# Tuning a minibinder against a PilZ domain-containing protein

The target is a PilZ domain-containing protein from Massilia.

Target sequence: MGDNVFNEQRLTQRKLLKVKALVAVEGCAPITVKTVDVGANGMCIVSPDPIQVGANAQLRFDLFVDGSMTTIDVRGRASYCILSHGDFKVGFNFLNLNLSGMTQLAKFMK

Starting binder: MAIIKVNDEKDFNLLKKIANKSGGALVYKKSKDGKDYYVQISGTIDLDLLDEEELKLFDKFIDAIEEQEEQ

Every structure and binding outcome here is a computed prediction, with no measurement behind it.

## Trial 1: N7Q, T44P, I45L

Binder Asn7 grazes the target's N-terminus, Thr44 rests on target Cys81 and Phe88, and Ile45 forms backbone hydrogen bonds with target Cys81 and Leu83. After these substitutions, how does binding compare with the parent sequence, here the starting binder?

Prediction: It is far worse. Gln7 reaches target Val5 and Leu45 keeps the backbone bonds, but Pro44 loses target Phe88. Proline may constrain this loop awkwardly.

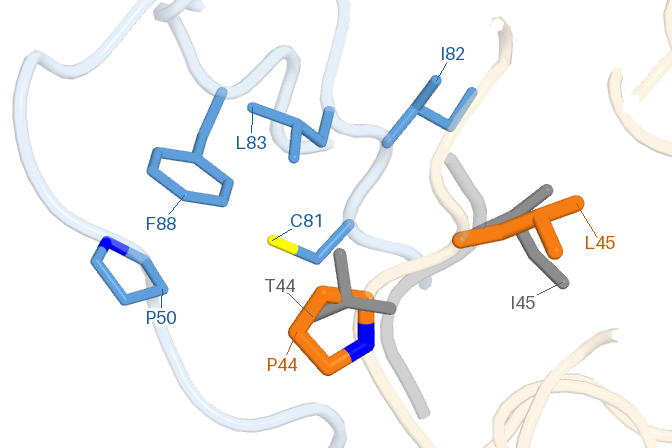
T44P and I45L near target Cys81, Leu83 and Phe88, with old side chains gray, new ones orange and target residues blue. Here and below, any dashes link polar atoms that lie close in one sampled model; the text counts only contacts that most of the models share.

## Trial 2: D11S, D63A, E66F

Binder Asp11 touches target Phe6, Asp63 forms a salt bridge with target Arg10, and Glu66 pairs with target Arg10 and Arg14. Is this variant worth pursuing?

Prediction: No, it binds far worse. No reliable bound arrangement emerges, perhaps because two acidic partners of the arginines disappear together.

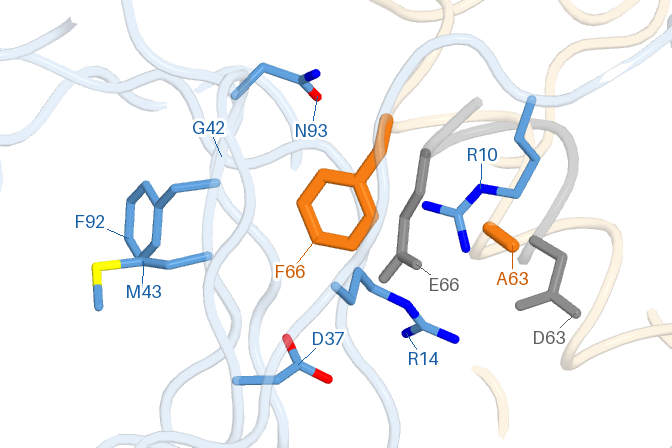
E66F and D63A near target Arg10 and Arg14.

## Trial 3: K5I, G43I, E69T

Binder Lys5 and Gly43 only skim the target, while Glu69 contacts target Asn41, Ser79 and Asn93. Do these substitutions weaken binding?

Prediction: Yes, greatly. Both isoleucines remain peripheral, and Thr69 merely brushes target Asn41, possibly being too short. Binder Glu70 also loses its salt bridge to target Arg14.

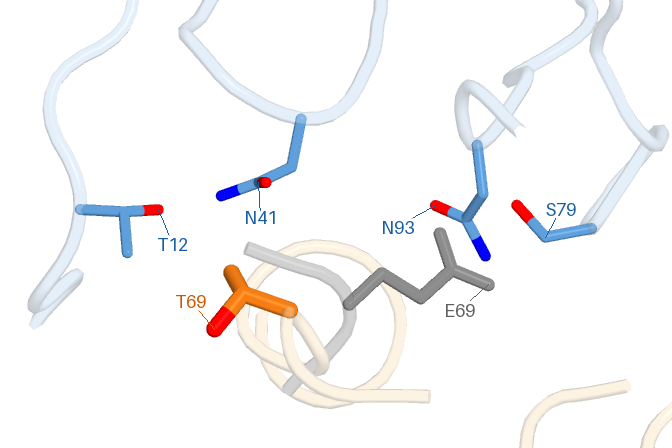
E69T near target Asn41, Ser79 and Asn93.

## Trial 4: N7K, L47E

Binder Asn7 makes only glancing contact. Leu47 lies against target Ile82 and Ser84, its backbone bonded to Leu83. Would these substitutions raise or lower binding?

Prediction: Raise it, most likely. Lys7 meets target Asn4. Glu47 keeps the backbone bond, adding a hydrogen bond to target Ser84 and a salt bridge to Lys89. An acid plausibly suits these polar neighbours, though either substitution could contribute. This variant becomes the parent sequence.

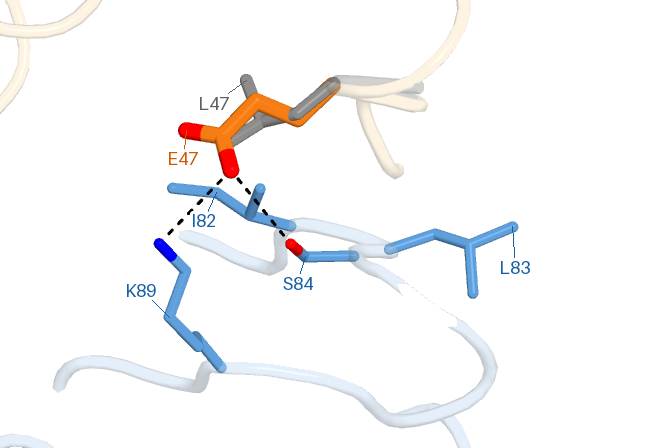
L47E near target Ile82, Ser84 and Lys89.

## Trial 5: L15K, E66K, E69K

Binder Leu15 touches target Phe6, Glu66 pairs with target Arg10 and Arg14, and Glu69 hydrogen-bonds to target Ser79. With three lysines here, do we lose affinity?

Prediction: Yes, it falls sharply. The binder shifts, and Lys15 and Lys69 find no lasting partners. Lys66 pairs with target Asp37, but the nearby arginines probably disfavor added positive charge.

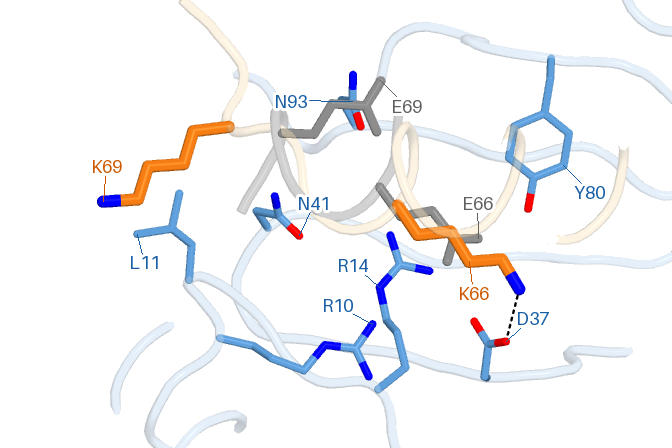
E66K and E69K near target Arg14, Asp37 and Asn93.

## Trial 6: D11V, E66Q, Q68A

Binder Asp11 grazes target Asn4 and Phe6, and Gln68 has no stable partner. Glu66 pairs with the target's arginines but also sits near its negatively charged Asp37. How does this variant compare with the parent sequence?

Prediction: It binds better. Val11 packs against target Phe6, and Ala68 against Asn4. Gln66 hydrogen-bonds to target Ser79 and the Phe92 backbone while contacting Tyr80 and Gly91. A neutral amide may escape repulsion while remaining a good hydrogen-bonding partner, although the three effects cannot be separated. All three carry forward into the new parent sequence.

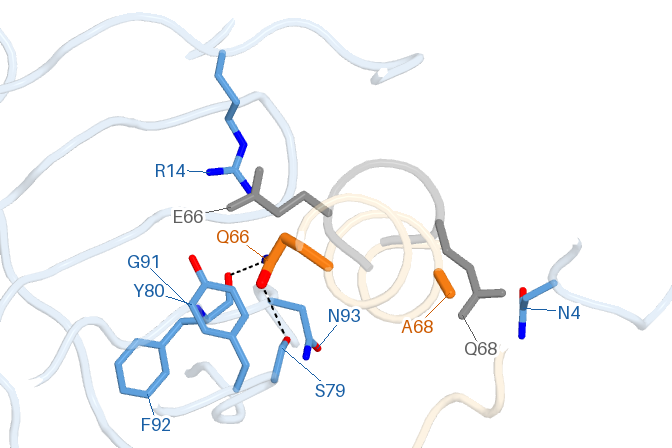
E66Q and Q68A near target Asn4, Ser79, Tyr80 and Phe92.

## Trial 7: T44V, I65E, E67K

Binder Thr44 contacts target Cys81 and Phe88, Ile65 touches target Ser79, and Glu67 hydrogen-bonds to target Leu11 and Thr12. Is this combination worth pursuing?

Prediction: No, it binds much worse. Val44 keeps its contacts and Glu65 bonds to target Ser79, but the binder shifts and Lys67 only brushes target Arg10. Lysine cannot accept hydrogen bonds as glutamate does, a likely cost.

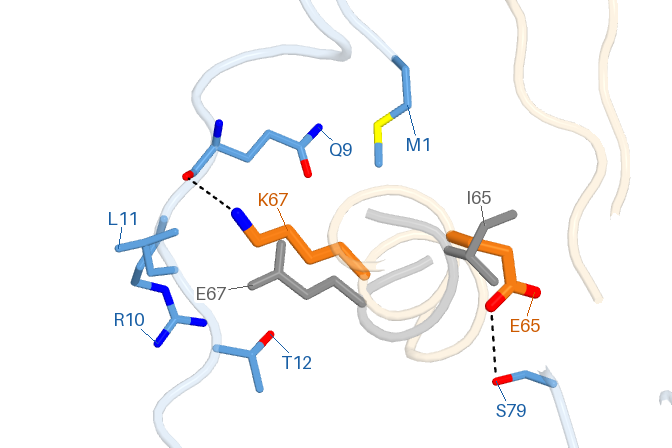
E67K and I65E near target Arg10, Thr12 and Ser79.

## Trial 8: V6F, E47K, E69D

Binder Val6 skims target Phe6, Glu47 engages target Ser84 and Lys89, and Glu69 touches target Ser79 and Asn93. Does this variant bind more weakly?

Prediction: Yes, far more weakly. The new phenylalanine meets target Phe6 and Asp69 bonds to target Ser79. However, Lys47 loses both polar interactions and may repel target Lys89.

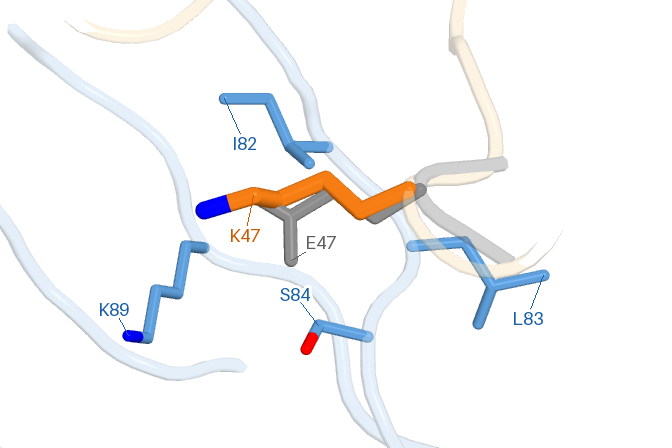
E47K near target Ser84 and Lys89.

## Trial 9: F61L, E67S

Binder Phe61 lightly touches target Phe6, while Glu67 lies along target Arg10, Leu11 and Thr12. Should binding rise or fall?

Prediction: Fall, most likely. Leu61 packs against target Phe6, but Ser67 loses the hydrogen bonds to target Leu11 and Thr12, probably for lack of reach.

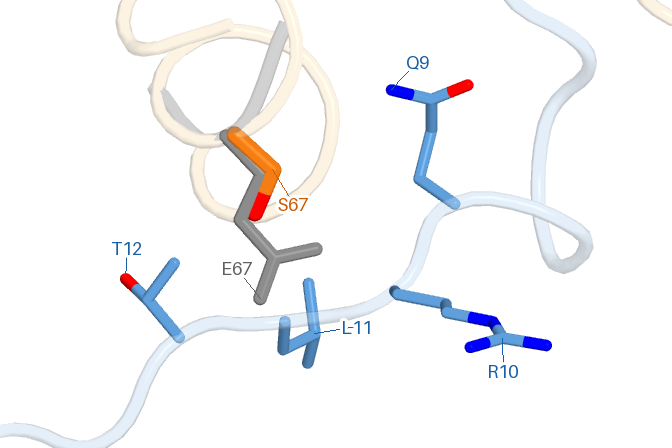
E67S near target Arg10, Leu11 and Thr12.

## Trial 10: S42V, T44R, I65T

Binder Ser42 grazes target Val53, Thr44 contacts target Cys81 and Phe88, and Ile65 rests on target Ser79. Do these substitutions cost affinity?

Prediction: Yes, it drops. Val42 stays marginal, Arg44 additionally reaches target Pro50, and Thr65 withdraws from target Ser79. Binder Lys60 also loses its salt bridge to target Glu8. The contacts identify no single cause.

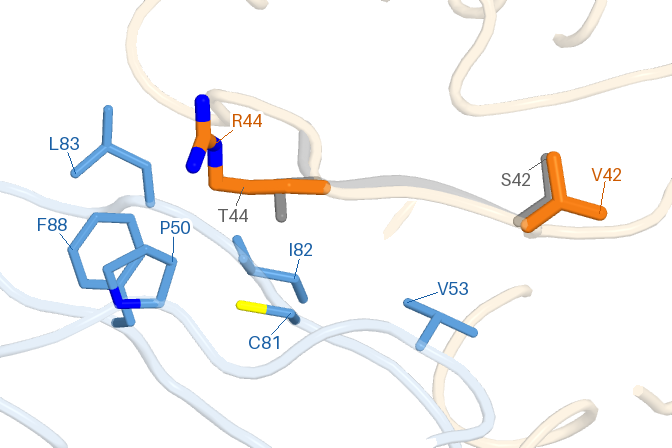
T44R and S42V near target Pro50, Val53 and Phe88.

## Trial 11: S42A, E47I, E70Q

Binder Ser42 skims target Val53, and Glu47 pairs with target Lys89. Glu70 pairs with target Arg14 and hydrogen-bonds to the Gly42 backbone. How does this variant compare with the parent sequence?

Prediction: It binds far worse. Ala42 changes little, Ile47 packs against target Ile82 and Ser84, and Gln70 retains only target Asn41. Losing two salt bridges is the likely explanation.

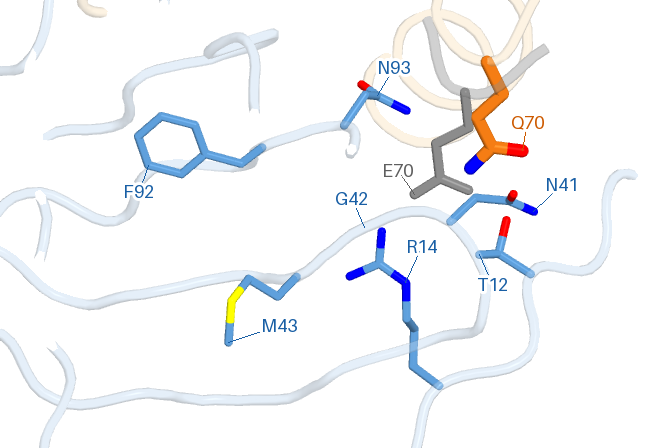
E70Q near target Arg14, Asn41 and Gly42.

## Trial 12: L57Y, E69M

Binder Leu57 contacts target Phe6, and Glu69 lies against target Ser79 and Asn93. Is this pair worth pursuing?

Prediction: Not for binding, which stays about the same. Tyr57 moves to target Glu8, while Met69 preserves both contacts, suggesting that position 69 can do without a charge. The parent sequence is retained.

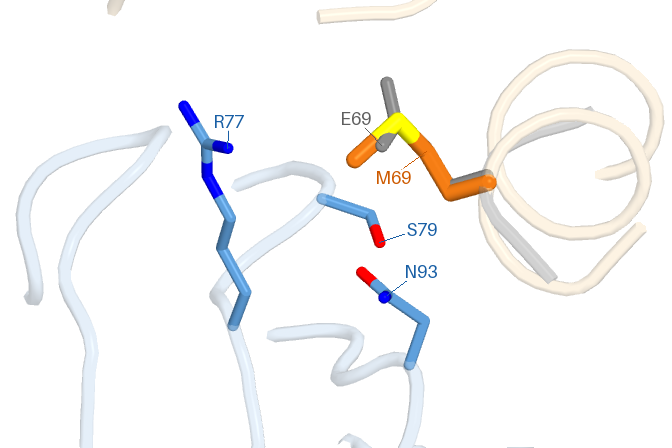
E69M near target Ser79 and Asn93.

## Trial 13: D46E, E47P, I62Q

Binder Asp46 touches target Leu83, Glu47 bonds to that residue's backbone, and Ile62 packs against target Tyr80 and Ile82. Do these substitutions weaken binding?

Prediction: Yes, severely, and no dependable placement is found. Proline lacks the backbone NH used in strand pairing, and glutamine probably suits the hydrophobic patch poorly.

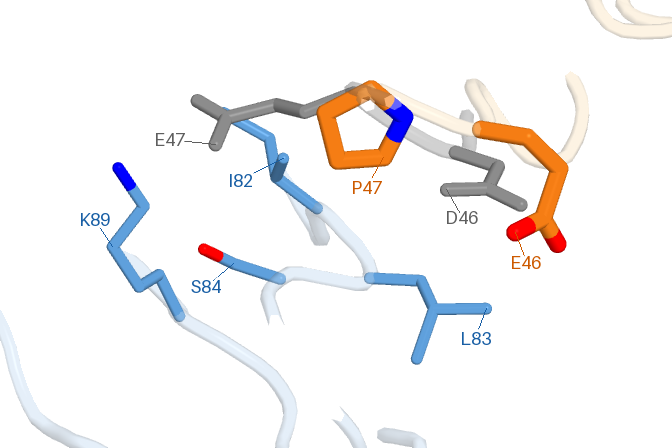
E47P and D46E, overlaid on the parent sequence's pose, near target Leu83 and Lys89.

## Trial 14: L57K, E70K

Binder Leu57 rests on target Phe6, and Glu70 pairs with target Arg14. Would two lysines raise or lower binding?

Prediction: Lower it substantially. Lys57 has no persistent contact, and Lys70 touches only target Asn41. Lost hydrophobic packing and charge reversal beside the arginine could both contribute.

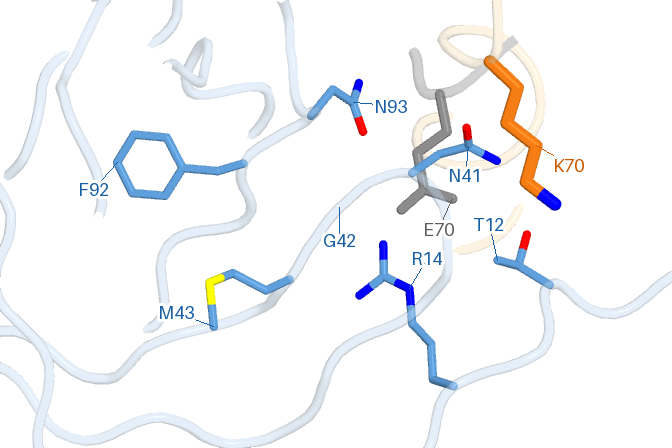
E70K near target Arg14 and Asn41.

## Trial 15: I3Y, K60R, E70Q

Binder Ile3 bonds through its backbone to target Asn4, Lys60 pairs with target Glu8, and Glu70 with target Arg14. Do we lose affinity here?

Prediction: Yes, a great deal. Tyr3 loses its bond. Arg60 trades its salt bridge for hydrogen bonds to the backbone of target Asn7, Glu8 and Gln9. These apparently cannot offset the losses, including Gln70's separation from target Arg14.

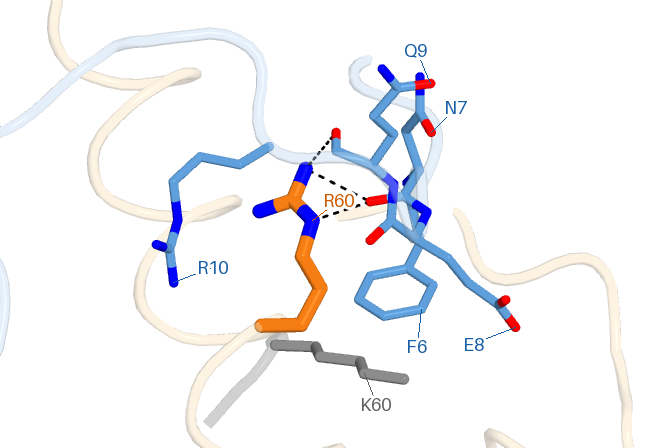
K60R near target Asn7, Glu8 and Gln9.

## Trial 16: F61V, Q66N

Binder Phe61 brushes target Phe6, while Gln66 hydrogen-bonds to target Ser79 and Phe92. How do smaller side chains compare with those of the parent sequence?

Prediction: The variant binds much worse. Val61 contacts target Phe6, but Asn66 turns to target Arg14. One methylene shorter, it may be unable to reach glutamine's partners.

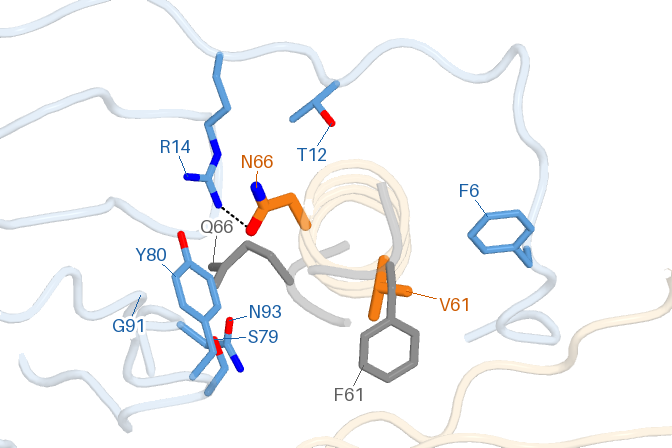
Q66N and F61V near target Phe6, Arg14 and Ser79.

## Trial 17: T44V, E67S

Binder Thr44 sits on target Cys81 and Phe88, and Glu67 bonds to target Leu11 and Thr12. Is this variant worth pursuing?

Prediction: No, it binds worse. Val44 adds contact with target Leu83, but Ser67 holds only target Arg10, through packing and a backbone hydrogen bond. As in trial 9, serine seems too short to replace glutamate.

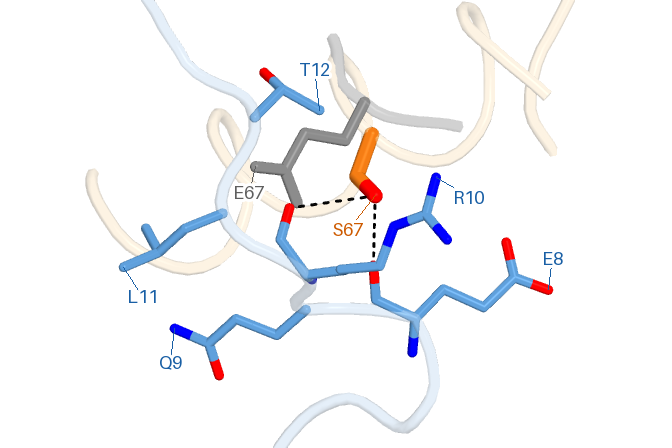
E67S near target Arg10, Leu11 and Thr12.

## Trial 18: F61V, E70I

Binder Phe61 skims target Phe6, while Glu70 engages target Arg14, Asn41, Gly42 and Asn93. Do these substitutions weaken binding?

Prediction: Yes, greatly. Val61 makes little contact, and Ile70 keeps only target Asn41. Every replacement at position 70 loses the salt bridge, suggesting that the acid matters, though none is tested alone.

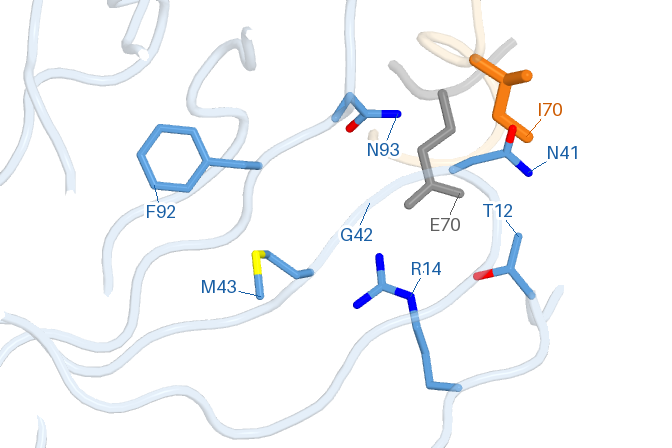
E70I near target Arg14, Asn41 and Gly42.

## What this target wants from a binder

The best design comes from trial 6 and carries N7K, D11V, L47E, E66Q and Q68A. It is predicted to bind far better than the starting binder, with a confidently modelled interface.

Final binder: MAIIKVKDEKVFNLLKKIANKSGGALVYKKSKDGKDYYVQISGTIDEDLLDEEELKLFDKFIDAIQEAEEQ

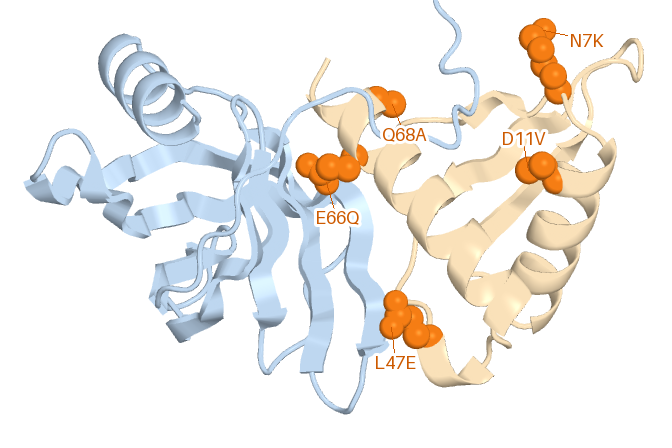
The final complex, with the target pale blue, the binder pale orange and side chains that differ from the start as orange spheres.

The predictions favor a binder loop whose backbone, at positions 45 and 47, pairs with target Cys81 and Leu83, with glutamate at 47 facing target Ser84 and Lys89. They also favor hydrophobic cover: binder Ile41, Phe58 and Ile62 over the target's Tyr80 and Ile82 patch, and Ile4 and Val11 around target Phe6.

Along the binder's second helix, the preferred pattern is glutamine at 66 for target Ser79 and Phe92, glutamate at 67 for target Leu11 and Thr12, and glutamate at 70 for target Arg14. Binder Lys60 and Asp63 complement target Glu8 and Arg10. Methionine at 69 appears tolerated alongside tyrosine at 57.

Since substitutions always come in groups, these assignments remain inferences. The predictions argue against proline in the pairing loop, shorter side chains at 66 and 67, removing the acids at 47 and 70, and placing lysine near the target's Arg10, Arg14 or Lys89.